The binder, an antibody Fv, covers a patch of short helices, loops and neighbouring strands on a 3'-5' exonuclease from the Terrabacteria group. Structures and outcomes alike are computed, not measured, with each effect inferred by comparing modelled interfaces.

Target sequence: MENFGRYLNVIDVEATCWEGAPPPGQVNEIIEVGLCVVDTVTRQRVGRHRLLVRPERSEVSEFCTRLTGWTPEDVRDGLSFAEACRVLEGEH

Starting design: VH: EVQLLESGGGLVQPGGSLRLSCAASGFLLFINAMSWVRQAPGKGLELVSDIKNSYRGGATYYSDSVKDRFTISRDDSKNTLYLQMNSLRAEDTAVYYCTVRHKRQLLYWGQGTLVTVSS VL: DIQLTQSPSSLSASVGDRVTITCRASQSVSKYGVDWLHWYQQKPGKAPKLLIYRVSKLQSGVPSRFSGSGSGTDFTLTISSLQPEDFATYYCQHSRSFPYTFGGGTKVEIK

The predicted pose of the binder on its target:
């Protein structure tokens, strides 16, 4: 039986953001990575992971909190981006 | 799909101990904040304990009503959350729910396990 | 600690009725420019289910007849046209800071 290509990994992200241009020295950085694994035969979700990621060079603005629900305090508990990538690789 | 299944509830005398378990499937427990919420029969809801994700030390919170008597912990290899309940009192009688805390919301809930503390 | 007071504690209503439930906080639930007030629905024998988050945002799968409003300390859950499956107990909850506390609940019953 061939299982090649049966499972689809769907990735979405949330990032630091601002109502307008970012403050000087700041850029969009990932603060959440969502992974949903879908069985393409059954069309059902077989796995779902949401990883909180700590930004290194930008702050979570009040605009970002309103949009995403993540606070400056909460993101301090996040993984580094490298750690998040390793967790996602280990799940595949 | 995401599922949480509590177990370990039962009848226990005052002063006794129980350990509740919450088996998670469809997600990795260690990357999530988790809570225990209880509901006494016919009463409202109380968040009794919370544990942060394991990557930042898994800091814990306890309500004043259970502090020093209850201990929240997890075994990431078994994808299981625990609540050790010691020195149980009649007022601890409740259905205990395991929940996933996400963005300061209690997003996923188990079906609950009943703990009855009675002589 | 922030205490949440719900009103009424119970109500009887008919299918099709507009139902309004209030939640008052003892102090502001606002932080980081957001009001951290959520609503949960609980049917008998079942676990609570997240209904509305951050005052007015509908959780996935929640019918549009549910709405939330308010700010600071005063919040409202509205069901515009009550359906048979809406007979349940409703709880508000804040998550501004630990302890996260719940309102006492509002039981909505068929008349």
């Amino acid at each position: 039986m061939e299982n090649f290509g049966r499972y689809l990994n769907v990735i979405d992200v949330e990032a630091t953001c601002w109502e307008g241009a970012p403050p000087p020295g700041q850029v969009n950085e990932i603060i959440e990575v969502g992974l949903c694994v879908v069985d393409t035969v059954t069309r059902q979700r077989v796995g779902r992971h949401r990883l909180l990621v700590r930004p290194e060079r930008s702050e979570v603005s009040e605009f970002c909190t309103r949009l995403t629900g993540w606070t400056p305090e909460d993101v301090r508990d996040g993984l580094s981006f490298a750690e998040a990538c390793r967790v996602l690789e280990g799940e595949h | 799909e995401v599922q949480l299944l509590e177990s370990g509830g039962g009848l226990v005398q005052p002063g006794g101990s129980l350990r509740l378990s919450c088996a998670a499937s469809g997600f990795l427990l260690f990357i999530n904040a988790m809570s225990w919420v209880r509901q006494a029969p016919g009463k409202g809801l109380e968040l009794v304990s919370d544990i942060k994700n394991s990557y930042r030390g898994g800091a814990t919170y306890y309500s004043d009503s259970v502090k020093d008597r209850f201990t929240i912990s997890r075994d990431d290899s078994k994808n299981t959350l625990y609540l050790q309940m010691n020195s149980l009192r009649a007022e601890d009688t409740a259905v205990y729910y395991c929940t996933v805390r996400h963005k300061r919301q209690l997003l996923y809930w188990g079906q609950g396990t009943l703990v009855t503390v009675s002589s | 600690d922030i205490q949440l007071t719900q009103s009424p504690s119970s109500l009887s209503a008919s299918v099709g009725d507009r139902v309004t439930i209030t939640c008052r906080a003892s102090q502001s639930v606002s932080k980081y420019g957001v009001d951290w007030l959520h609503w949960y629905q609980q049917k008998p024998g079942k676990a609570p289910k997240l209904l509305i988050y951050r005052v007015s945002k509908l959780q996935s799968g929640v019918p549009s007849r549910f709405s939330g409003s308010g700010s600071g300390t005063d919040f409202t859950l509205t069901i515009s046209s009550l359906q048979p499956e809406d007979f349940a107990t409703y709880y508000c909850q804040h998550s501004r800071s630990f302890p996260y506390t719940f309102g006492g609940g509002t039981k909505v019953e068929i008349k």

Binder residues are marked VH or VL and numbered sequentially along each chain; unmarked residues belong to the target. Each mutant is built on and compared with the current lead, initially the starting design.

## Mutant 1

Q: VL W36, a framework residue, lies against T65, G69 and T71. What does VL W36→K do?

A: Predicted binding is reduced, so the lead stands. Lysine only grazes those residues, and although VL K31 gains a salt bridge to E73, VL Y32 loses its hydrogen bond there. A flexible, charged chain probably covers this patch less well than a flat ring.

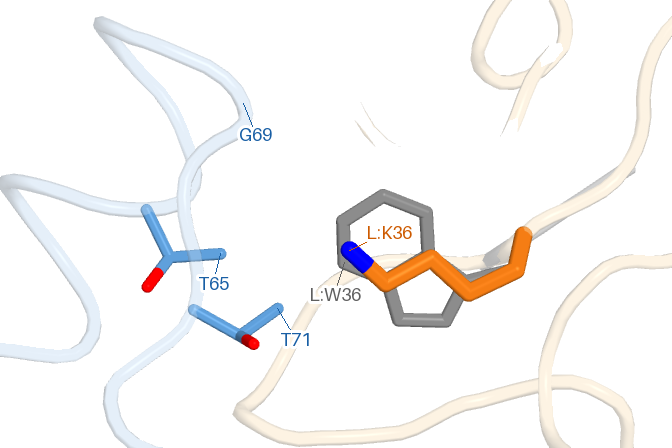
VL W36→K beside T65, G69 and T71, with the old side chain gray, the new one orange and target residues blue. In every panel, a dashed line is a polar contact in that particular model; the description keeps to bonds found in a majority of the models.

## Mutant 2

Q: VL V34 in CDR-L1 rests on the helical residues T65 and R66. How does VL V34→Y fare?

A: It is a far poorer predicted binder and is dropped. The mutant cannot be placed on the target with confidence, so its contacts are unknown. Tyrosine may simply be too large for the space valine fills.

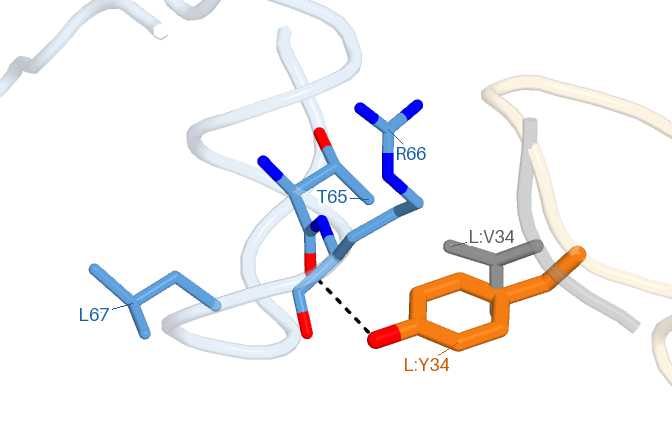
VL V34→Y with T65, R66 and L67.

## Mutant 3

Q: VL Q59, in the framework, has no stable contact with the target. What follows from VL Q59→E?

A: Computed binding goes up, and this mutant becomes the current lead. Glutamate makes no stable contact either, though VL Y32 now also leans on T65. The effect appears indirect, and the contacts do not establish its cause.

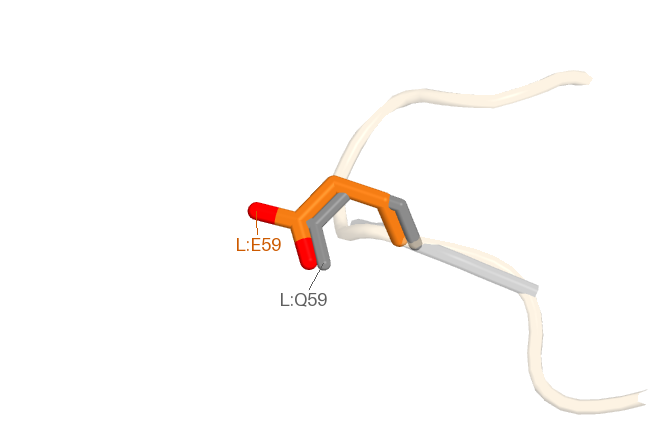
VL Q59→E, with no target residue near enough to draw.

## Mutant 4

Q: VH N32 in CDR-H1 brushes R50, VH Y108 in CDR-H3 brushes R48 and R50, and VL R54 in CDR-L2 sits against G69. What happens with VH N32→E + VH Y108→N + VL R54→I?

A: The mutant is predicted to bind worse and is set aside. VH E32 forms a salt bridge with R50, but VH N108 only skims R50 and VL I54 only skims G69. Elsewhere, VH K52 and VH N53 lose contacts with D77. These losses may outweigh the new charge pair, though no single substitution can be blamed.

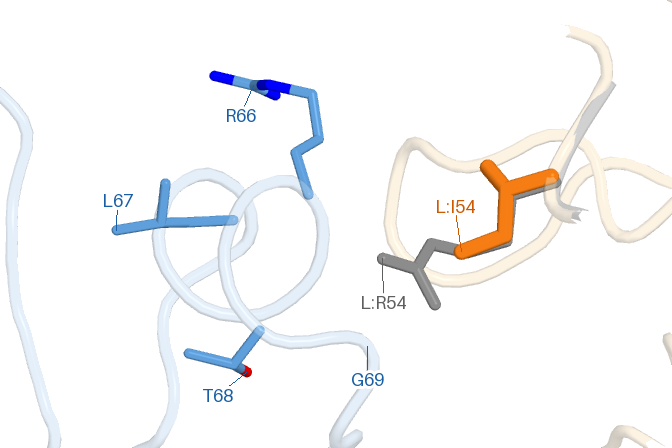
VL R54→I with R66, L67, T68 and G69.

## Mutant 5

Q: VH N53 in CDR-H2 hydrogen-bonds to the D77 backbone, VL S30 in CDR-L1 has no lasting contact, and VL K57 in CDR-L2 grazes R66. What is the effect of VH N53→S + VL S30→K + VL K57→N?

A: Computed binding goes down, and the lead stays. None of the new residues holds a contact. VH K52 stops packing against D77, and VH Y55 trades E83 for L52. A looser fit around D77 is a plausible cause, but the VL substitutions may contribute.

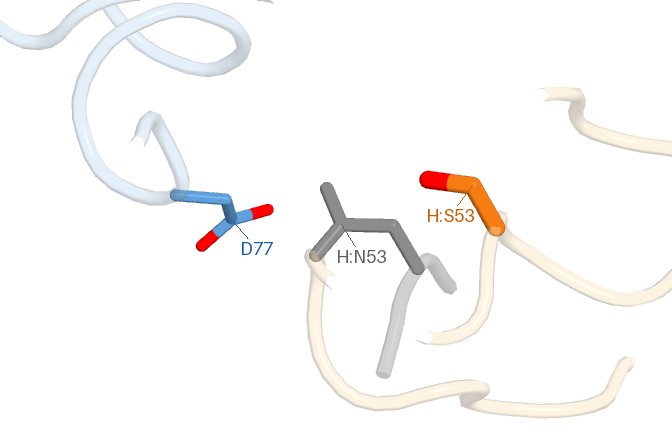
VH N53→S beside D77.

## Mutant 6

Q: VH N53 meets the target through its hydrogen bond to the D77 backbone. How does VH N53→I compare?

A: Predicted binding is essentially unchanged, and the lead keeps asparagine. Isoleucine cannot make that side-chain hydrogen bond but nestles against D77 and G78, which seems an even exchange.

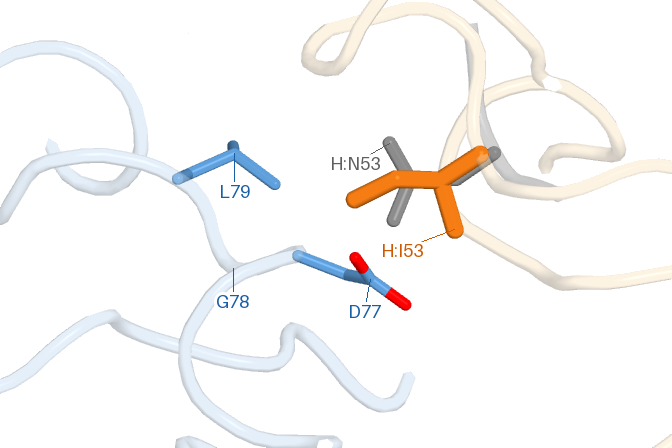
VH N53→I with D77, G78 and L79.

## Mutant 7

Q: VH H102 in CDR-H3 hydrogen-bonds to E32 and lies against R50 and W70. What does VH H102→Y do?

A: Computed binding holds about level, so the lead remains. Tyrosine keeps these interactions and adds packing against E32. Either ring can donate a hydrogen bond while presenting a flat face, which probably makes them interchangeable.

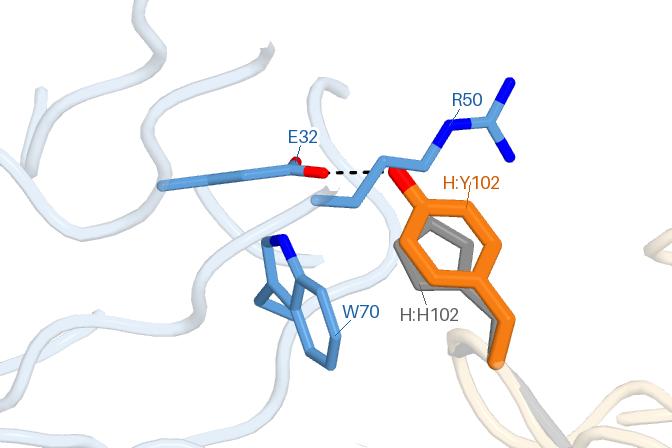
VH H102→Y with E32, R50 and W70.

## Mutant 8

Q: In CDR-L1, VL S30 has no lasting contact and VL K31 just reaches E73, while VL K57 grazes R66. What comes of VL S30→K + VL K31→D + VL K57→N?

A: The combination is predicted to weaken binding and is not kept. None of the new residues engages the target. VH R56 swaps its links to G78 and E83 for a salt bridge with D77, and VH R104 stops packing against D74. Aspartate near acidic E73 may be unfavourable, but the other two substitutions also appear in mutant 5, so the cause stays open.

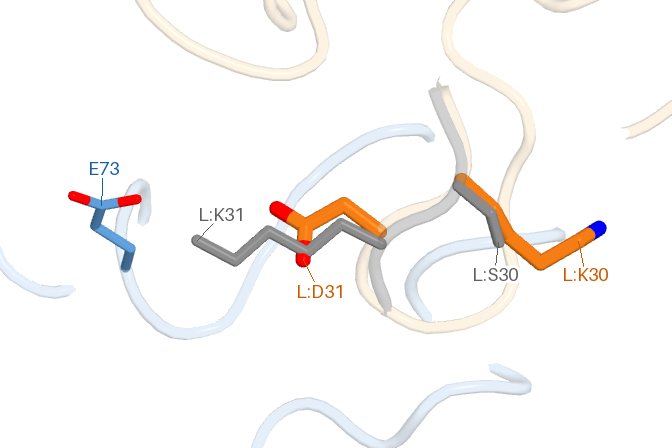
VL K31→D and VL S30→K near E73.

## Mutant 9

Q: VH F30 in CDR-H1 makes no stable contact, VH N53 bonds to the D77 backbone, and VH H102 meets E32, R50 and W70. How does VH F30→L + VH N53→I + VH H102→Y fare?

A: This is a better predicted binder, and all three substitutions enter the current lead. VH I53 and VH Y102 make the contacts seen in mutants 6 and 7, while VH L30 stays off the target. VH E1 loses a backbone hydrogen bond to R45, and VH L28 leaves H49. The leucine may reshape CDR-H1, or individually negligible gains may add up; VH F30→L is never tested alone.

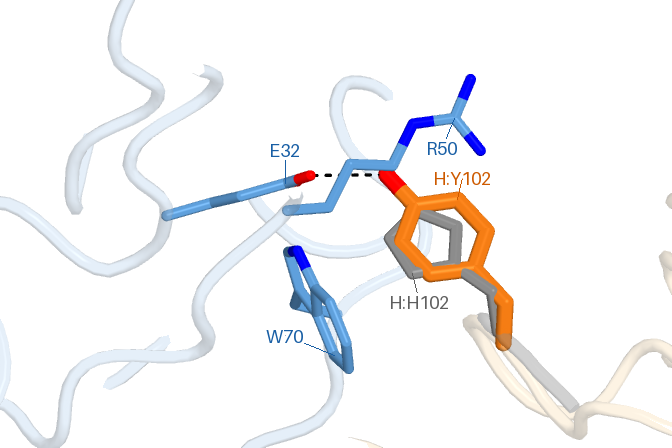
VH H102→Y, as part of this combination, with E32, R50 and W70.

## Mutant 10

Q: VH Y102 hydrogen-bonds to E32 and fits against E32, R50 and W70. What follows from VH Y102→R?

A: Predicted binding is reduced, so tyrosine stays. Arginine still lies against R50 and W70, but it loses E32 and brings a positive charge close to R50. Repulsion and the missing hydrogen bond likely explain why it does less well than the rings.

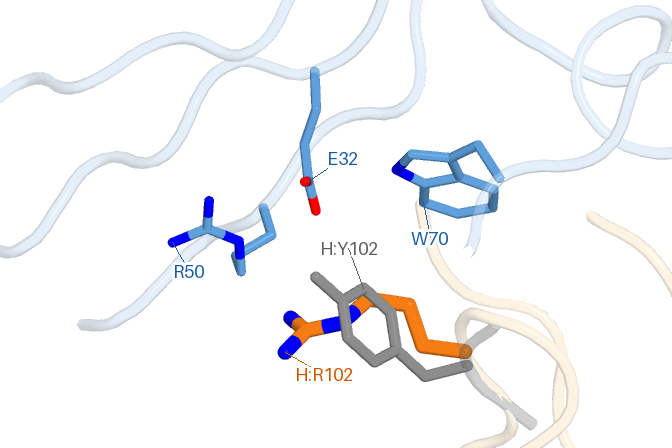
VH Y102→R with E32, R50 and W70.

## Mutant 11

Q: VL W36 still covers T65, G69 and T71. What is the effect of VL W36→F?

A: The mutant is predicted to bind about as well, and the lead keeps tryptophan. Phenylalanine retains only T71, while VL K31 gains a salt bridge to E73. The lysine mutant gains that bridge too, so the difference probably lies in having a ring against T71.

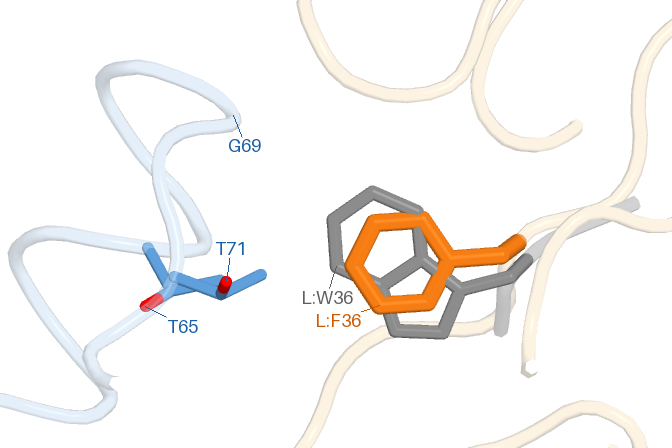
VL W36→F with T65, G69 and T71.

## Mutant 12

Q: VH Y108 makes only glancing contact with R50. How does VH Y108→D compare?

A: Computed binding hardly moves, and the substitution is not adopted. Aspartate also just brushes R50, forming no salt bridge. The position seems too peripheral for an opposite charge to help.

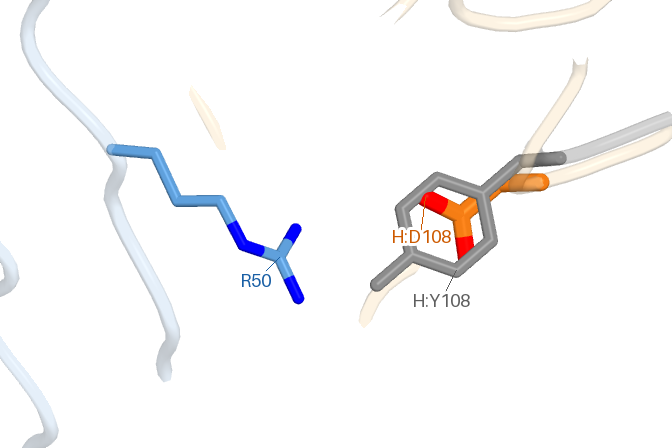
VH Y108→D near R50.

## Mutant 13

Q: VL K57 lies at the edge of the interface, grazing R66. What does VL K57→P do?

A: Predicted binding is about the same, leaving the lead in place. Proline has no stable target contact, suggesting that the light touch on R66 contributes little.

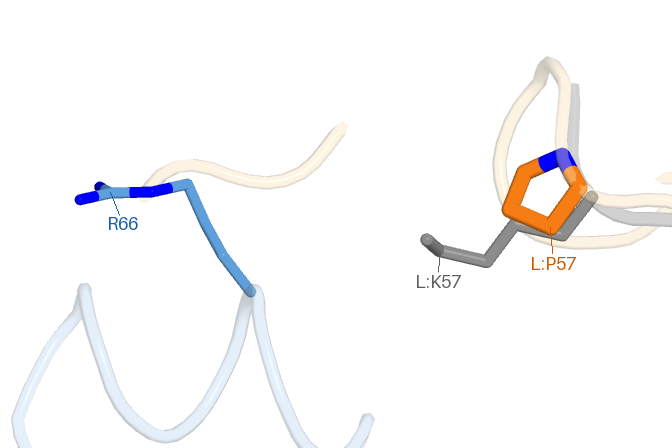
VL K57→P near R66.

## Mutant 14

Q: VH K52 in CDR-H2 packs and forms a salt bridge with D77, VH I53 rests on D77 and G78, and VH L107 in CDR-H3 skims R50. What happens with VH K52→H + VH I53→V + VH L107→F?

A: Computed binding goes down sharply, and the mutant is discarded. Histidine still touches D77, but with a hydrogen bond replacing the salt bridge. The valine and phenylalanine hold no contact, and VH Y55 and VH R56 both lose E83. Despite new hydrogen bonds elsewhere, a weakened CDR-H2 grip is a likely reason, though the substitutions are not tested separately.

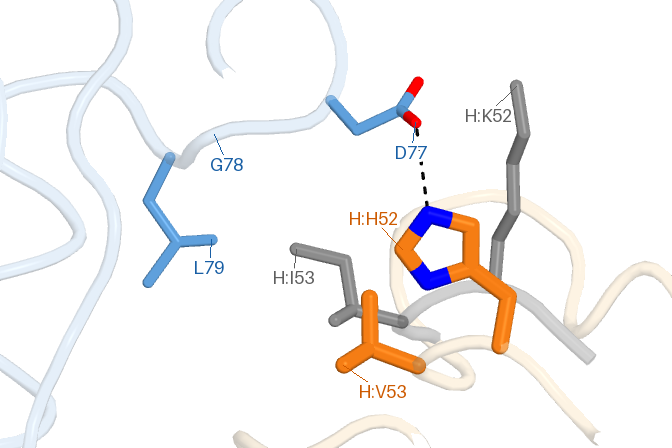
VH K52→H and VH I53→V with D77, G78 and L79.

## Mutant 15

Q: In CDR-H1, VH L28 lies against E91 and VH I31 against L51, L79 and V87; in CDR-H2, VH Y55 covers L79, E83 and V87. What comes of VH L28→E + VH I31→P + VH Y55→L?

A: The result is a poorer predicted binder, so the lead stands. Glutamate places a like charge beside E91, proline keeps only L51, and leucine keeps only L79. Repulsion and thinner hydrophobic packing could both contribute.

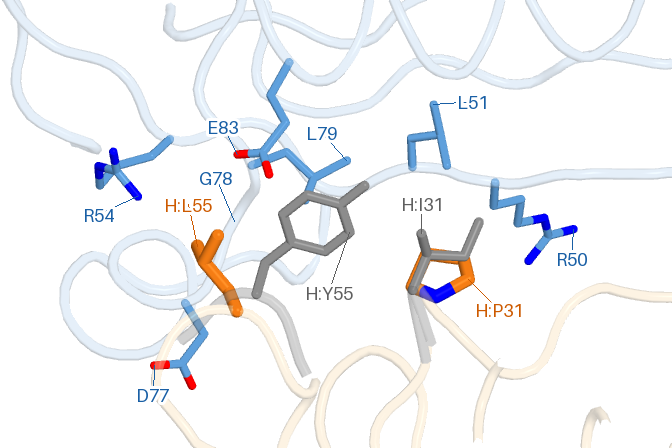
VH I31→P and VH Y55→L with nearby target residues, including L51, L79 and E83.

## What the target asks of a binder

The best design is mutant 9, carrying VH F30→L + VH N53→I + VH H102→Y + VL Q59→E. It is predicted to bind far better than the starting design, with moderate confidence in the modelled interface.

Final design: VH: EVQLLESGGGLVQPGGSLRLSCAASGFLLLINAMSWVRQAPGKGLELVSDIKISYRGGATYYSDSVKDRFTISRDDSKNTLYLQMNSLRAEDTAVYYCTVRYKRQLLYWGQGTLVTVSS VL: DIQLTQSPSSLSASVGDRVTITCRASQSVSKYGVDWLHWYQQKPGKAPKLLIYRVSKLESGVPSRFSGSGSGTDFTLTISSLQPEDFATYYCQHSRSFPYTFGGGTKVEIK

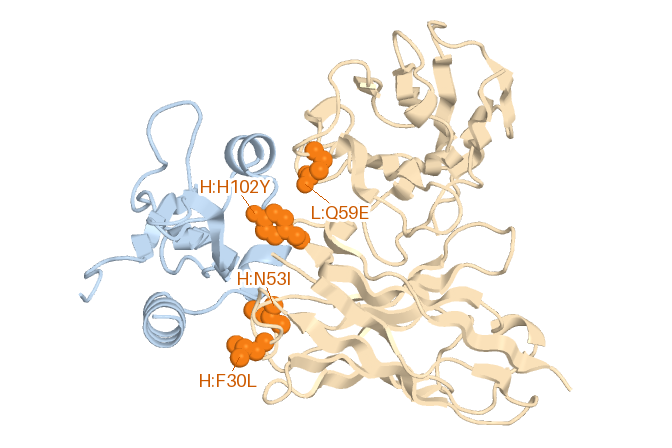
The final complex, with the target pale blue, the binder pale orange and side chains that differ from the start as orange spheres.

The predictions favor positive side chains facing the target's acidic residues: VH K52 at D77, VH R56 at E83, VH K103 at E14 and E32, and VH R104 at E73 and D74. VH I31 and VH Y55 cover the hydrophobic patch around L79 and V87, while VL Y32 lies along T71 and P72 and bonds to E73. These roles rest on modelled contacts and, in some cases, combined substitutions.

Single substitutions support a hydrogen-bonding ring at VH 102, an aromatic at VL 36, a compact residue at VL 34, and either asparagine or isoleucine at VH 53. Away from direct contact, VL E59 is favored, and VH L30 only as part of its combination. The predictions argue against bulk at VL 34, lysine at VL 36 and arginine beside R50 at VH 102. More tentatively, they disfavor acidic residues near E73 or E91 and a looser hold on D77.